User: The target is a DUF2267 domain-containing protein from Kitasatospora, possibly just one domain of it: MGVNTVDYPAFLASVRTAGGYEDNQGADQAVRTVLGVLGERLGAGSAENLAAQLPEPAAEYAVPEDDQQAAGWGIEEFLTRLADLGDTTVDEAAIDASAVLGTVAESIDGGELNAVLSRLPTGYADYFGHPELA

The starting binder is a nanobody: QVQLVESGGGLVQAGGSLRLSCAASGRTRGVLNMGWFRQAPGKERDIVAAITLVFGRTYYADSVKGRFTISRDNAKNTVYLQMNSLKPEDTAVYYCNAGLLIFNSGSPLSSWGQGTQVTVSS

This is the structural model for those sequences.
Amino acid sequence: MGVNTVDYPAFLASVRTAGGYEDNQGADQAVRTVLGVLGERLGAGSAENLAAQLPEPAAEYAVPEDDQQAAGWGIEEFLTRLADLGDTTVDEAAIDASAVLGTVAESIDGGELNAVLSRLPTGYADYFGHPELA
Amino acid sequence: QVQLVESGGGLVQAGGSLRLSCAASGRTRGVLNMGWFRQAPGKERDIVAAITLVFGRTYYADSVKGRFTISRDNAKNTVYLQMNSLKPEDTAVYYCNAGLLIFNSGSPLSSWGQGTQVTVSS
Repeated sequence: MGVNTVDYPAFLASVRTAGGYEDNQGADQAVRTVLGVLGERLGAGSAENLAAQLPEPAAEYAVPEDDQQAAGWGIEEFLTRLADLGDTTVDEAAIDASAVLGTVAESIDGGELNAVLSRLPTGYADYFGHPELA
Repeated sequence: QVQLVESGGGLVQAGGSLRLSCAASGRTRGVLNMGWFRQAPGKERDIVAAITLVFGRTYYADSVKGRFTISRDNAKNTVYLQMNSLKPEDTAVYYCNAGLLIFNSGSPLSSWGQGTQVTVSS
């Protein structure tokens, strides 16, 4: 259900609700920031596999601009990078991460979710709303 | 800051049923999940069940699967735990939790209720 059938307005509405954003612009900015940093964390190949199951423009946000190798960030560093990029606090970045990644987890098939999480260290699965998969 | 009020606990015979309620009020930004934990005397507080508030996906501890059902009423900001086929080992104080993450209740916006006692006699 959640793969290739979710359009971006529906994706964004779910993010907006989860994160408590006042408007679509704020929610869209959170999607762009979180997926951009996640794409850098995953590296180009893994990011492209994930993006194939996301609606545009979320798919485009998720793919790094160059052929970048995966980074090695744990969840704490990931959240710090989100906060820095978004010029926000780490607590606000955690809300953004949970809202966006939780929506991603509902939008892609379970096989792709497992593949993404297999490349990430402990702590990320909680933010996807699937702590059982860590 | 979110405030949580539990109700519905009590004494019940083994095999019986109880329904717990947890009503949330106040500021809810950063509250993406609600759930129930329980703590028996001398034991750690363990997760029982949780539900995601946007998508309604549920989690259950293995010990309660098939017997307990968590549900939500978003219009009332309330979650429920229907507990069927109760056993003496279910005896505990049950705590409502609301926060950012299902398992890591130490998130910055995590809040706990006061707890409600459930006692299952044999």

How does it sit on the target?

Reply: All structures and effects described here are predictions, with no binding measurements behind them. Numbering runs sequentially along each chain, with no antibody scheme.

In CDR1, R29 forms a salt bridge with target E92, hydrogen bonds to the backbone of G19 and rests on I95, while L32 meets A18 and S98. In CDR2, V54 lies against target T17 and A18, and F55 against S14, T103 and E106. R57 pairs with E106 and hydrogen bonds to H130 and the backbone of G129. In CDR3, L100 covers target A94, I95 and S98, L101 meets D126 and Y127, I102 and F103 touch P131, and L109 touches I95.

User: What does L101->S + L109->I do?

Reply: It is a much poorer predicted binder than the start. The leucines lay against target D126, Y127 and I95, and with them replaced the model cannot place the nanobody reliably. Serine gives up most of a nonpolar side chain and isoleucine changes the branching, but their effects cannot be separated.

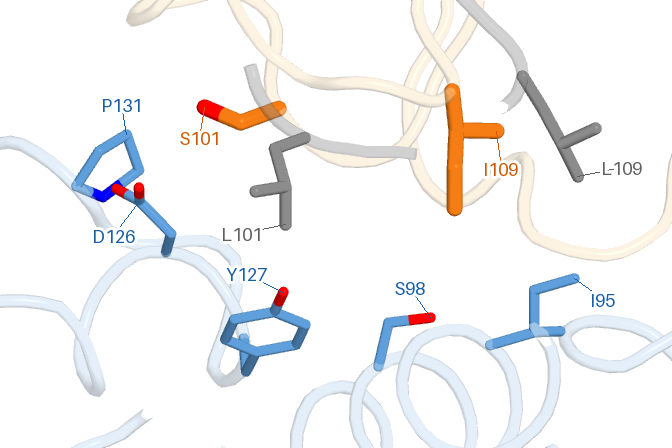
L101->S + L109->I near target I95, D126 and Y127, with old side chains in gray, new ones in orange and target residues in blue. Here and below, any dashes link polar atoms that lie close in one sampled model; a bond that most other predictions lack is treated as absent in the text.

User: And F55->L + L109->Y?

Reply: This variant ranks far worse, and its placement is too uncertain to read contacts from. It removes the ring that spans target S14, T103 and E106 and puts a larger, more polar residue by I95. Either could be responsible.

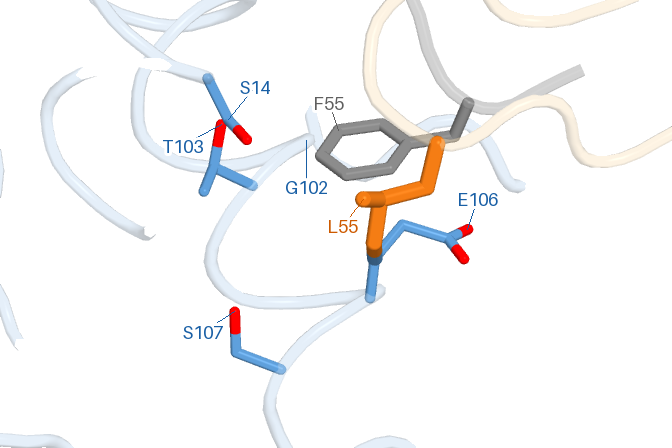
F55->L beside target S14, T103 and E106.

User: What about G30->Y in CDR1?

Reply: That is a large predicted loss. Binder G30 only grazes target I95, and the tyrosine variant has no dependable binding geometry. The loop may need glycine's flexibility, or there may be no room for a ring.

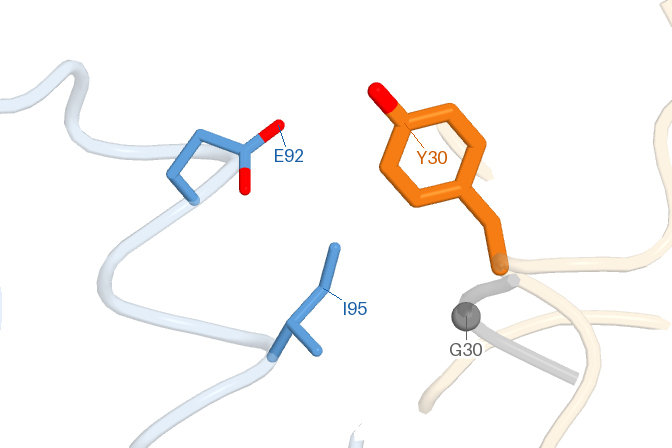
G30->Y near target E92 and I95.

User: How does L101->I fare alone?

Reply: By the model, it is much less likely to bind. Leucine rests on target D126 and Y127, whereas isoleucine yields no trustworthy complex. The two are the same size, which suggests that shape matters here and that branching next to the backbone fits badly.

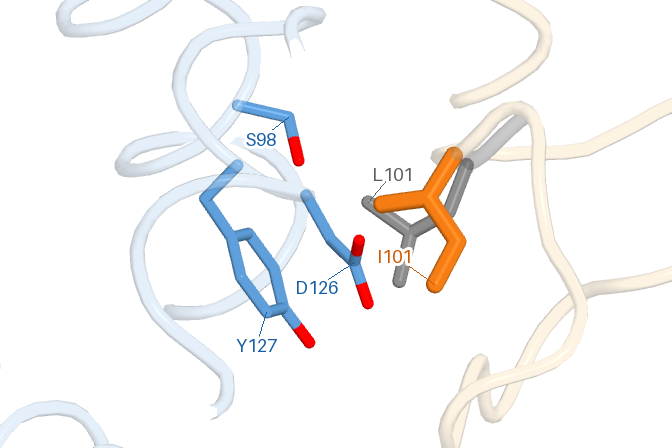
L101->I beside target D126 and Y127.

User: What happens with R57->S + I102->L?

Reply: The pair ranks worse, again without a reliable placement. Serine has neither the charge nor the reach for arginine's bonds to target E106, G129 and H130. That is a plausible cause, though the residue against P131 changes too.

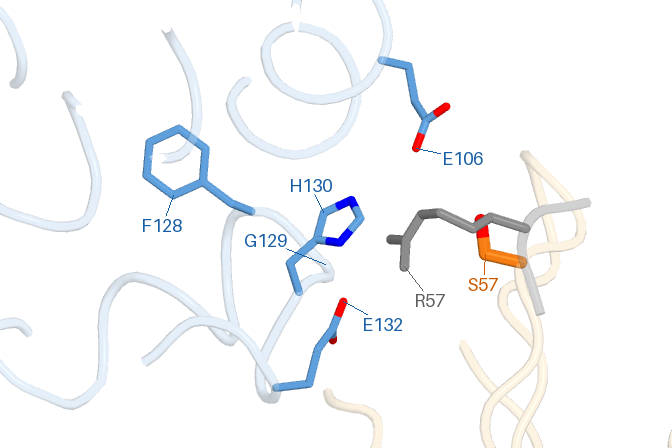
R57->S near target E106, G129 and H130.

User: And F103->L?

Reply: It is a better predicted binder and becomes the incumbent. Leucine keeps the contact with target P131, and both L103 and its neighbor I102 gain backbone hydrogen bonds to D126. I102 also reaches G129. The smaller side chain probably lets CDR3 settle closer to the target.

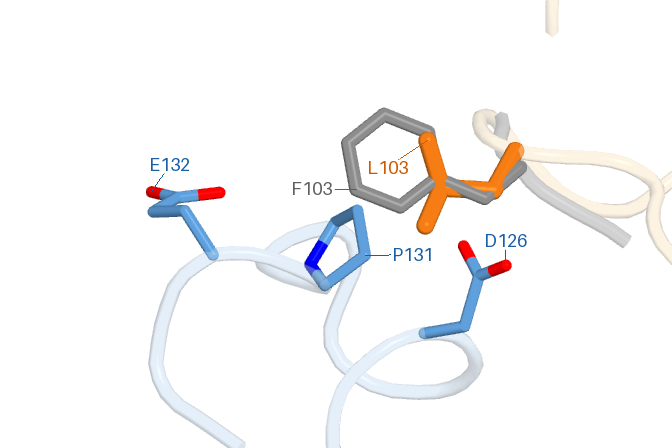
F103->L near target D126 and P131.

User: What does L109->F do on that background?

Reply: It is expected to help, and it joins L103 in the incumbent. Leucine touches only target I95, while phenylalanine extends to D91 as well. The broader ring seems to cover more of this helix's surface.

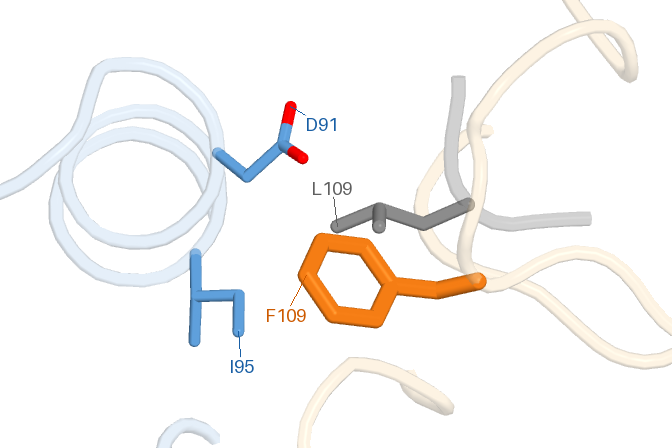
L109->F beside target D91 and I95.

User: How about Y59->R in CDR2?

Reply: This is a predicted loss. Arginine meets target P131 just as tyrosine does, but binder I102 loses P131 and V54 loses S14. No salt bridge with nearby target E132 appears. A flat ring may suit the proline better than a flexible, charged chain.

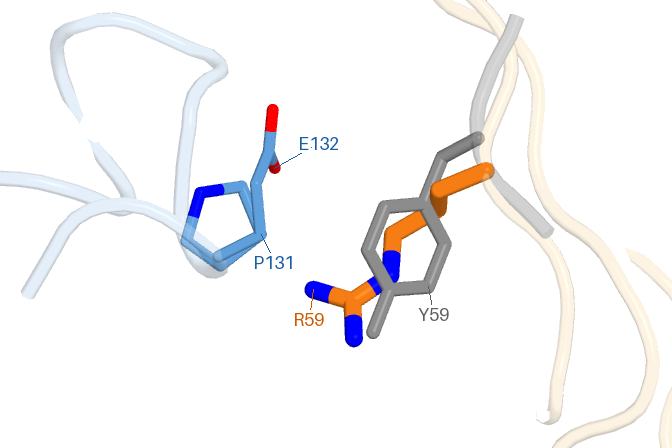
Y59->R near target P131 and E132.

User: And V54->A?

Reply: It ranks worse. In the incumbent, valine spans target S14, T17 and A18, and alanine reaches only A18. Valine's methyl groups appear to supply useful packing against this helix.

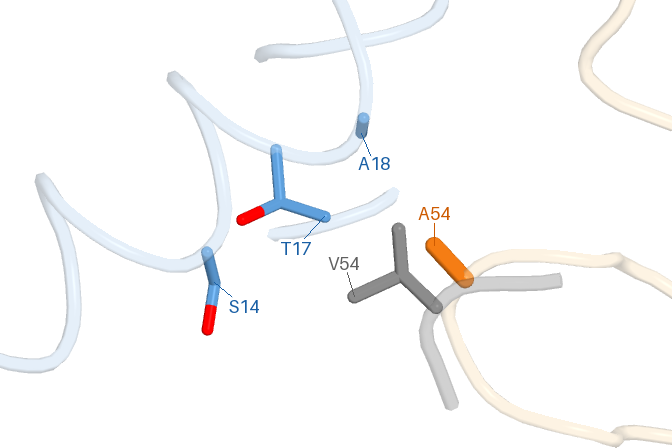
V54->A beside target S14, T17 and A18.

User: What about G30->H + V54->N?

Reply: Together they are expected to hurt badly. Histidine makes fuller contact with target I95 than glycine does, but asparagine keeps only A18 of valine's partners. Both positions have already fared poorly when changed alone, so both may contribute.

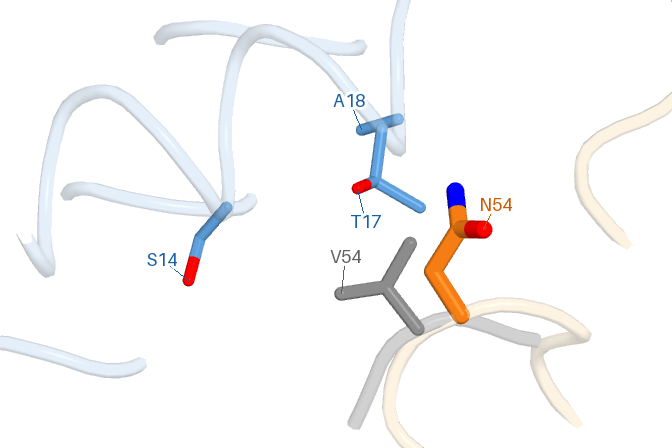
V54->N beside target S14, T17 and A18.

User: How does L32->Q + L101->P come out?

Reply: It is a far poorer predicted binder. Glutamine keeps leucine's contacts and adds hydrogen bonds to target S98 and the backbones of A18, I95 and A99. Proline still meets D126 and Y127. However, binder V54 and F55 both lose S14, and F109 shifts from I95 to A94. Proline may distort CDR3, though the pair leaves the cause open. Extra hydrogen bonds do not guarantee a better design.

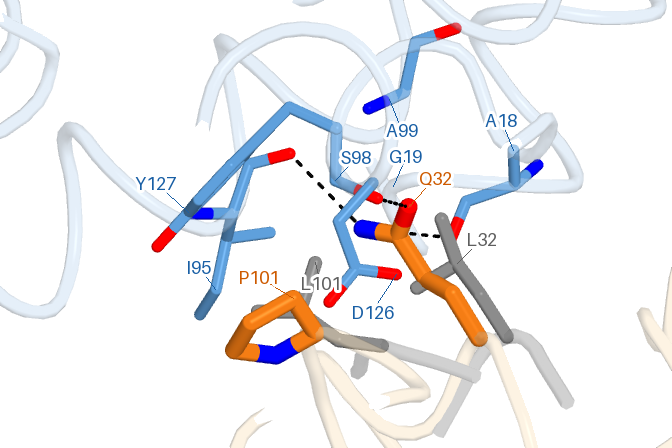
L32->Q + L101->P among target A18, I95, S98, A99, D126 and Y127.

User: What does F55->A do?

Reply: The model finds it far less likely to bind. Of the ring's contacts with target S14, T103 and E106, alanine retains only E106, and binder V54 also loses S14. The ring appears to bridge two target helices and help seat its neighbor.

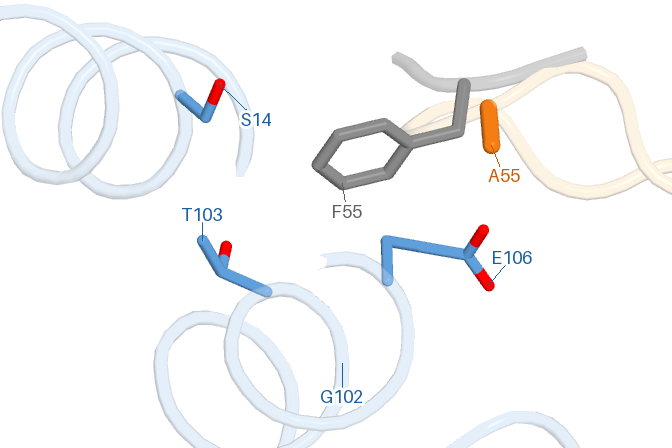
F55->A near target S14, T103 and E106.

User: And P108->I + S110->D?

Reply: This is a predicted gain, and both replacements enter the incumbent. Proline only brushes target D91, whereas isoleucine sits against it. Neither serine nor aspartate at binder position 110 keeps a consistent contact. The added packing could explain the gain, but so could a change in the loop's shape.

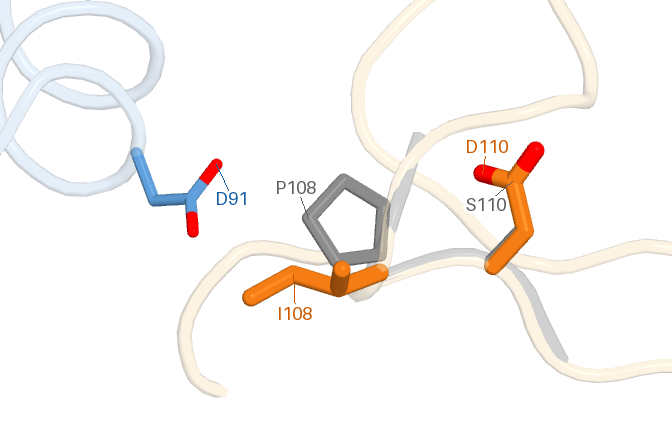
P108->I + S110->D near target D91.

User: What about L32->N + S105->T?

Reply: The variant ranks better and takes over as the incumbent. Asparagine trades leucine's packing against target A18, S98 and A99 for a hydrogen bond to S98. Binder position 105 stays largely clear of the target either way. A short amide may suit the serine hydroxyl, although neither replacement is tested alone.

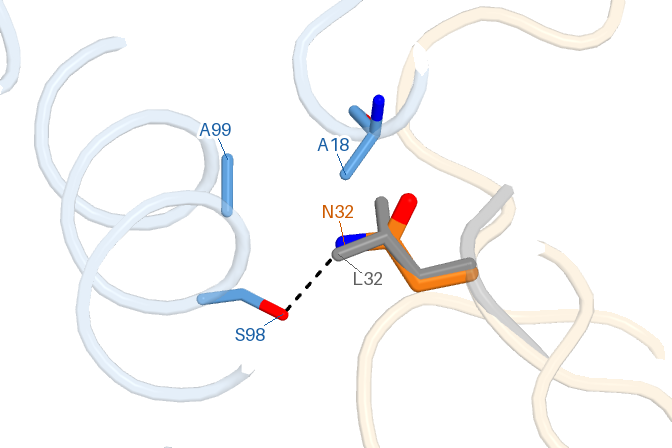
L32->N beside target A18, S98 and A99.

User: How does L101->G + F109->Y do?

Reply: It brings a large predicted loss. Tyrosine keeps target D91 and I95 and adds a hydrogen bond to E92, but glycine loses Y127 and hardly reaches D126. Binder I102 also loses G129, and R29 loses a contact with G20 present in the incumbent. Given the result for L101->I, the missing leucine is the likelier cause.

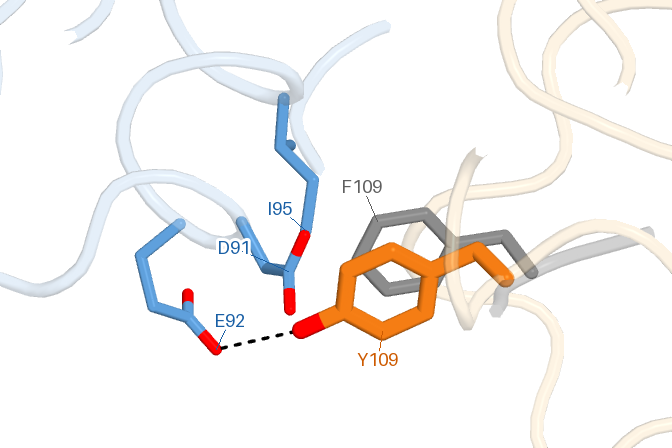
F109->Y near target D91, E92 and I95.

User: And L100->P + F109->L?

Reply: That ranks far below the incumbent. Binder L100 covers target A94, I95 and S98, while proline just skims S98 and constrains the backbone. L109 still meets D91 and I95, so lost packing at position 100 is the more visible problem, though the pair also undoes an earlier gain.

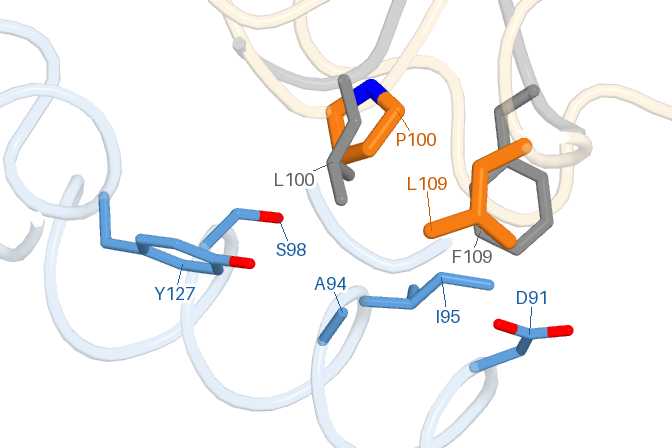
L100->P + F109->L near target D91, A94, I95 and S98.

User: What happens with F55->L + F109->I?

Reply: The result is a much poorer predicted binder. L55 keeps only target E106, and I109 only I95. Binder N32 switches its hydrogen bond from S98 to the backbone of A18, R29 loses G20, and Y59 loses its contact with E132. Removing both rings seems to shift the wider interface.

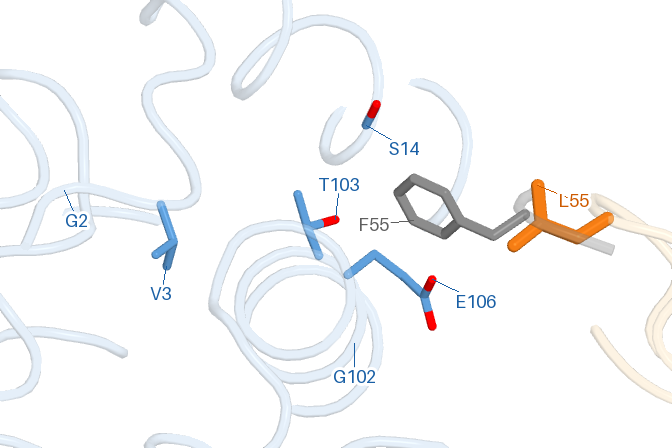
F55->L beside target S14, T103 and E106.

User: And F55->L + R57->Q?

Reply: It is expected to hurt considerably. Leucine again loses target S14 and T103. In the incumbent, R57 forms salt bridges with E106 and E132 and hydrogen bonds to G129 and H130, and neutral glutamine keeps only the H130 bond. Binder R29 also loses its salt bridge with E92. Both replacements remove contacts, so the loss cannot be assigned to one.

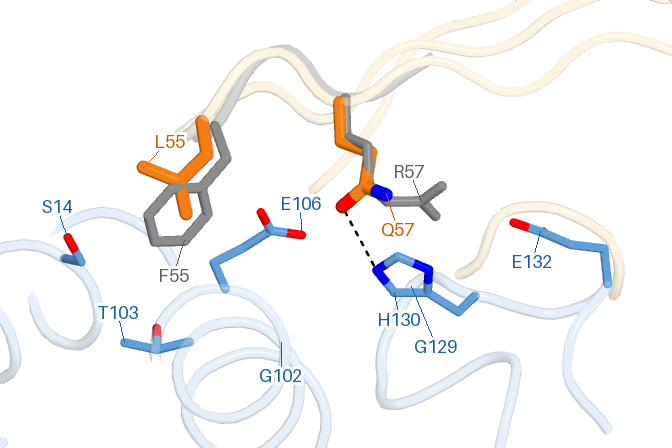
F55->L + R57->Q near target S14, T103, E106, H130 and E132.

User: Which design is best overall?

Reply: The incumbent, carrying L32->N + F103->L + S105->T + P108->I + L109->F + S110->D. It ranks far better than the start, and its interface is predicted with confidence.

Its sequence is: QVQLVESGGGLVQAGGSLRLSCAASGRTRGVNNMGWFRQAPGKERDIVAAITLVFGRTYYADSVKGRFTISRDNAKNTVYLQMNSLKPEDTAVYYCNAGLLILNTGSIFDSWGQGTQVTVSS

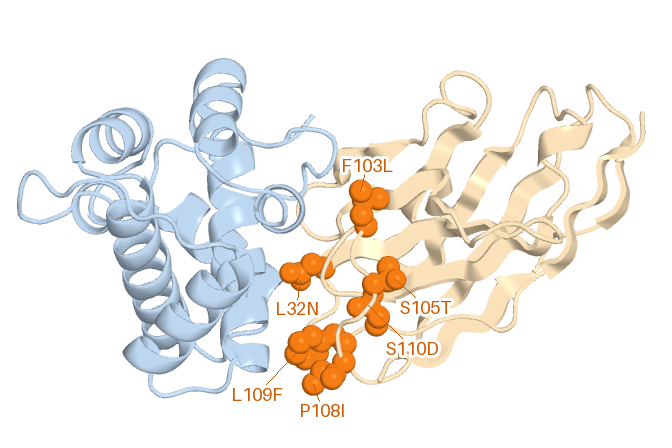
The whole final complex, with the target in pale blue, the binder in pale orange and side chains that differ from the start as orange spheres.

User: What does this target want from a binder?

Reply: The predictions favor closely fitted nonpolar side chains, with arginines reaching the target's glutamates. In CDR2, that means V54 against target S14, T17 and A18, the F55 ring across S14, T103 and E106, Y59 on P131, and R57 between E106 and E132.

In CDR3, they favor L100 over target A94, I95 and S98, L101 against D126 and Y127, and a phenylalanine at 109 over D91 and I95. Leucine is preferred to phenylalanine at 103, and in the best design binder residues 102 to 104 make backbone hydrogen bonds to target D126. In CDR1, G30 is best kept, and R29 pairs with target E92, though it is never varied. N32 by target S98 and I108 by D91 have support only as parts of pairs.

The predictions argue against shrinking binder V54 or F55, placing a ring at 30, or replacing L101, even with isoleucine. Variants that remove R57 or put proline at 100 or 101 also rank worse, though always alongside another replacement. New hydrogen bonds are not expected to make up for disturbed packing elsewhere.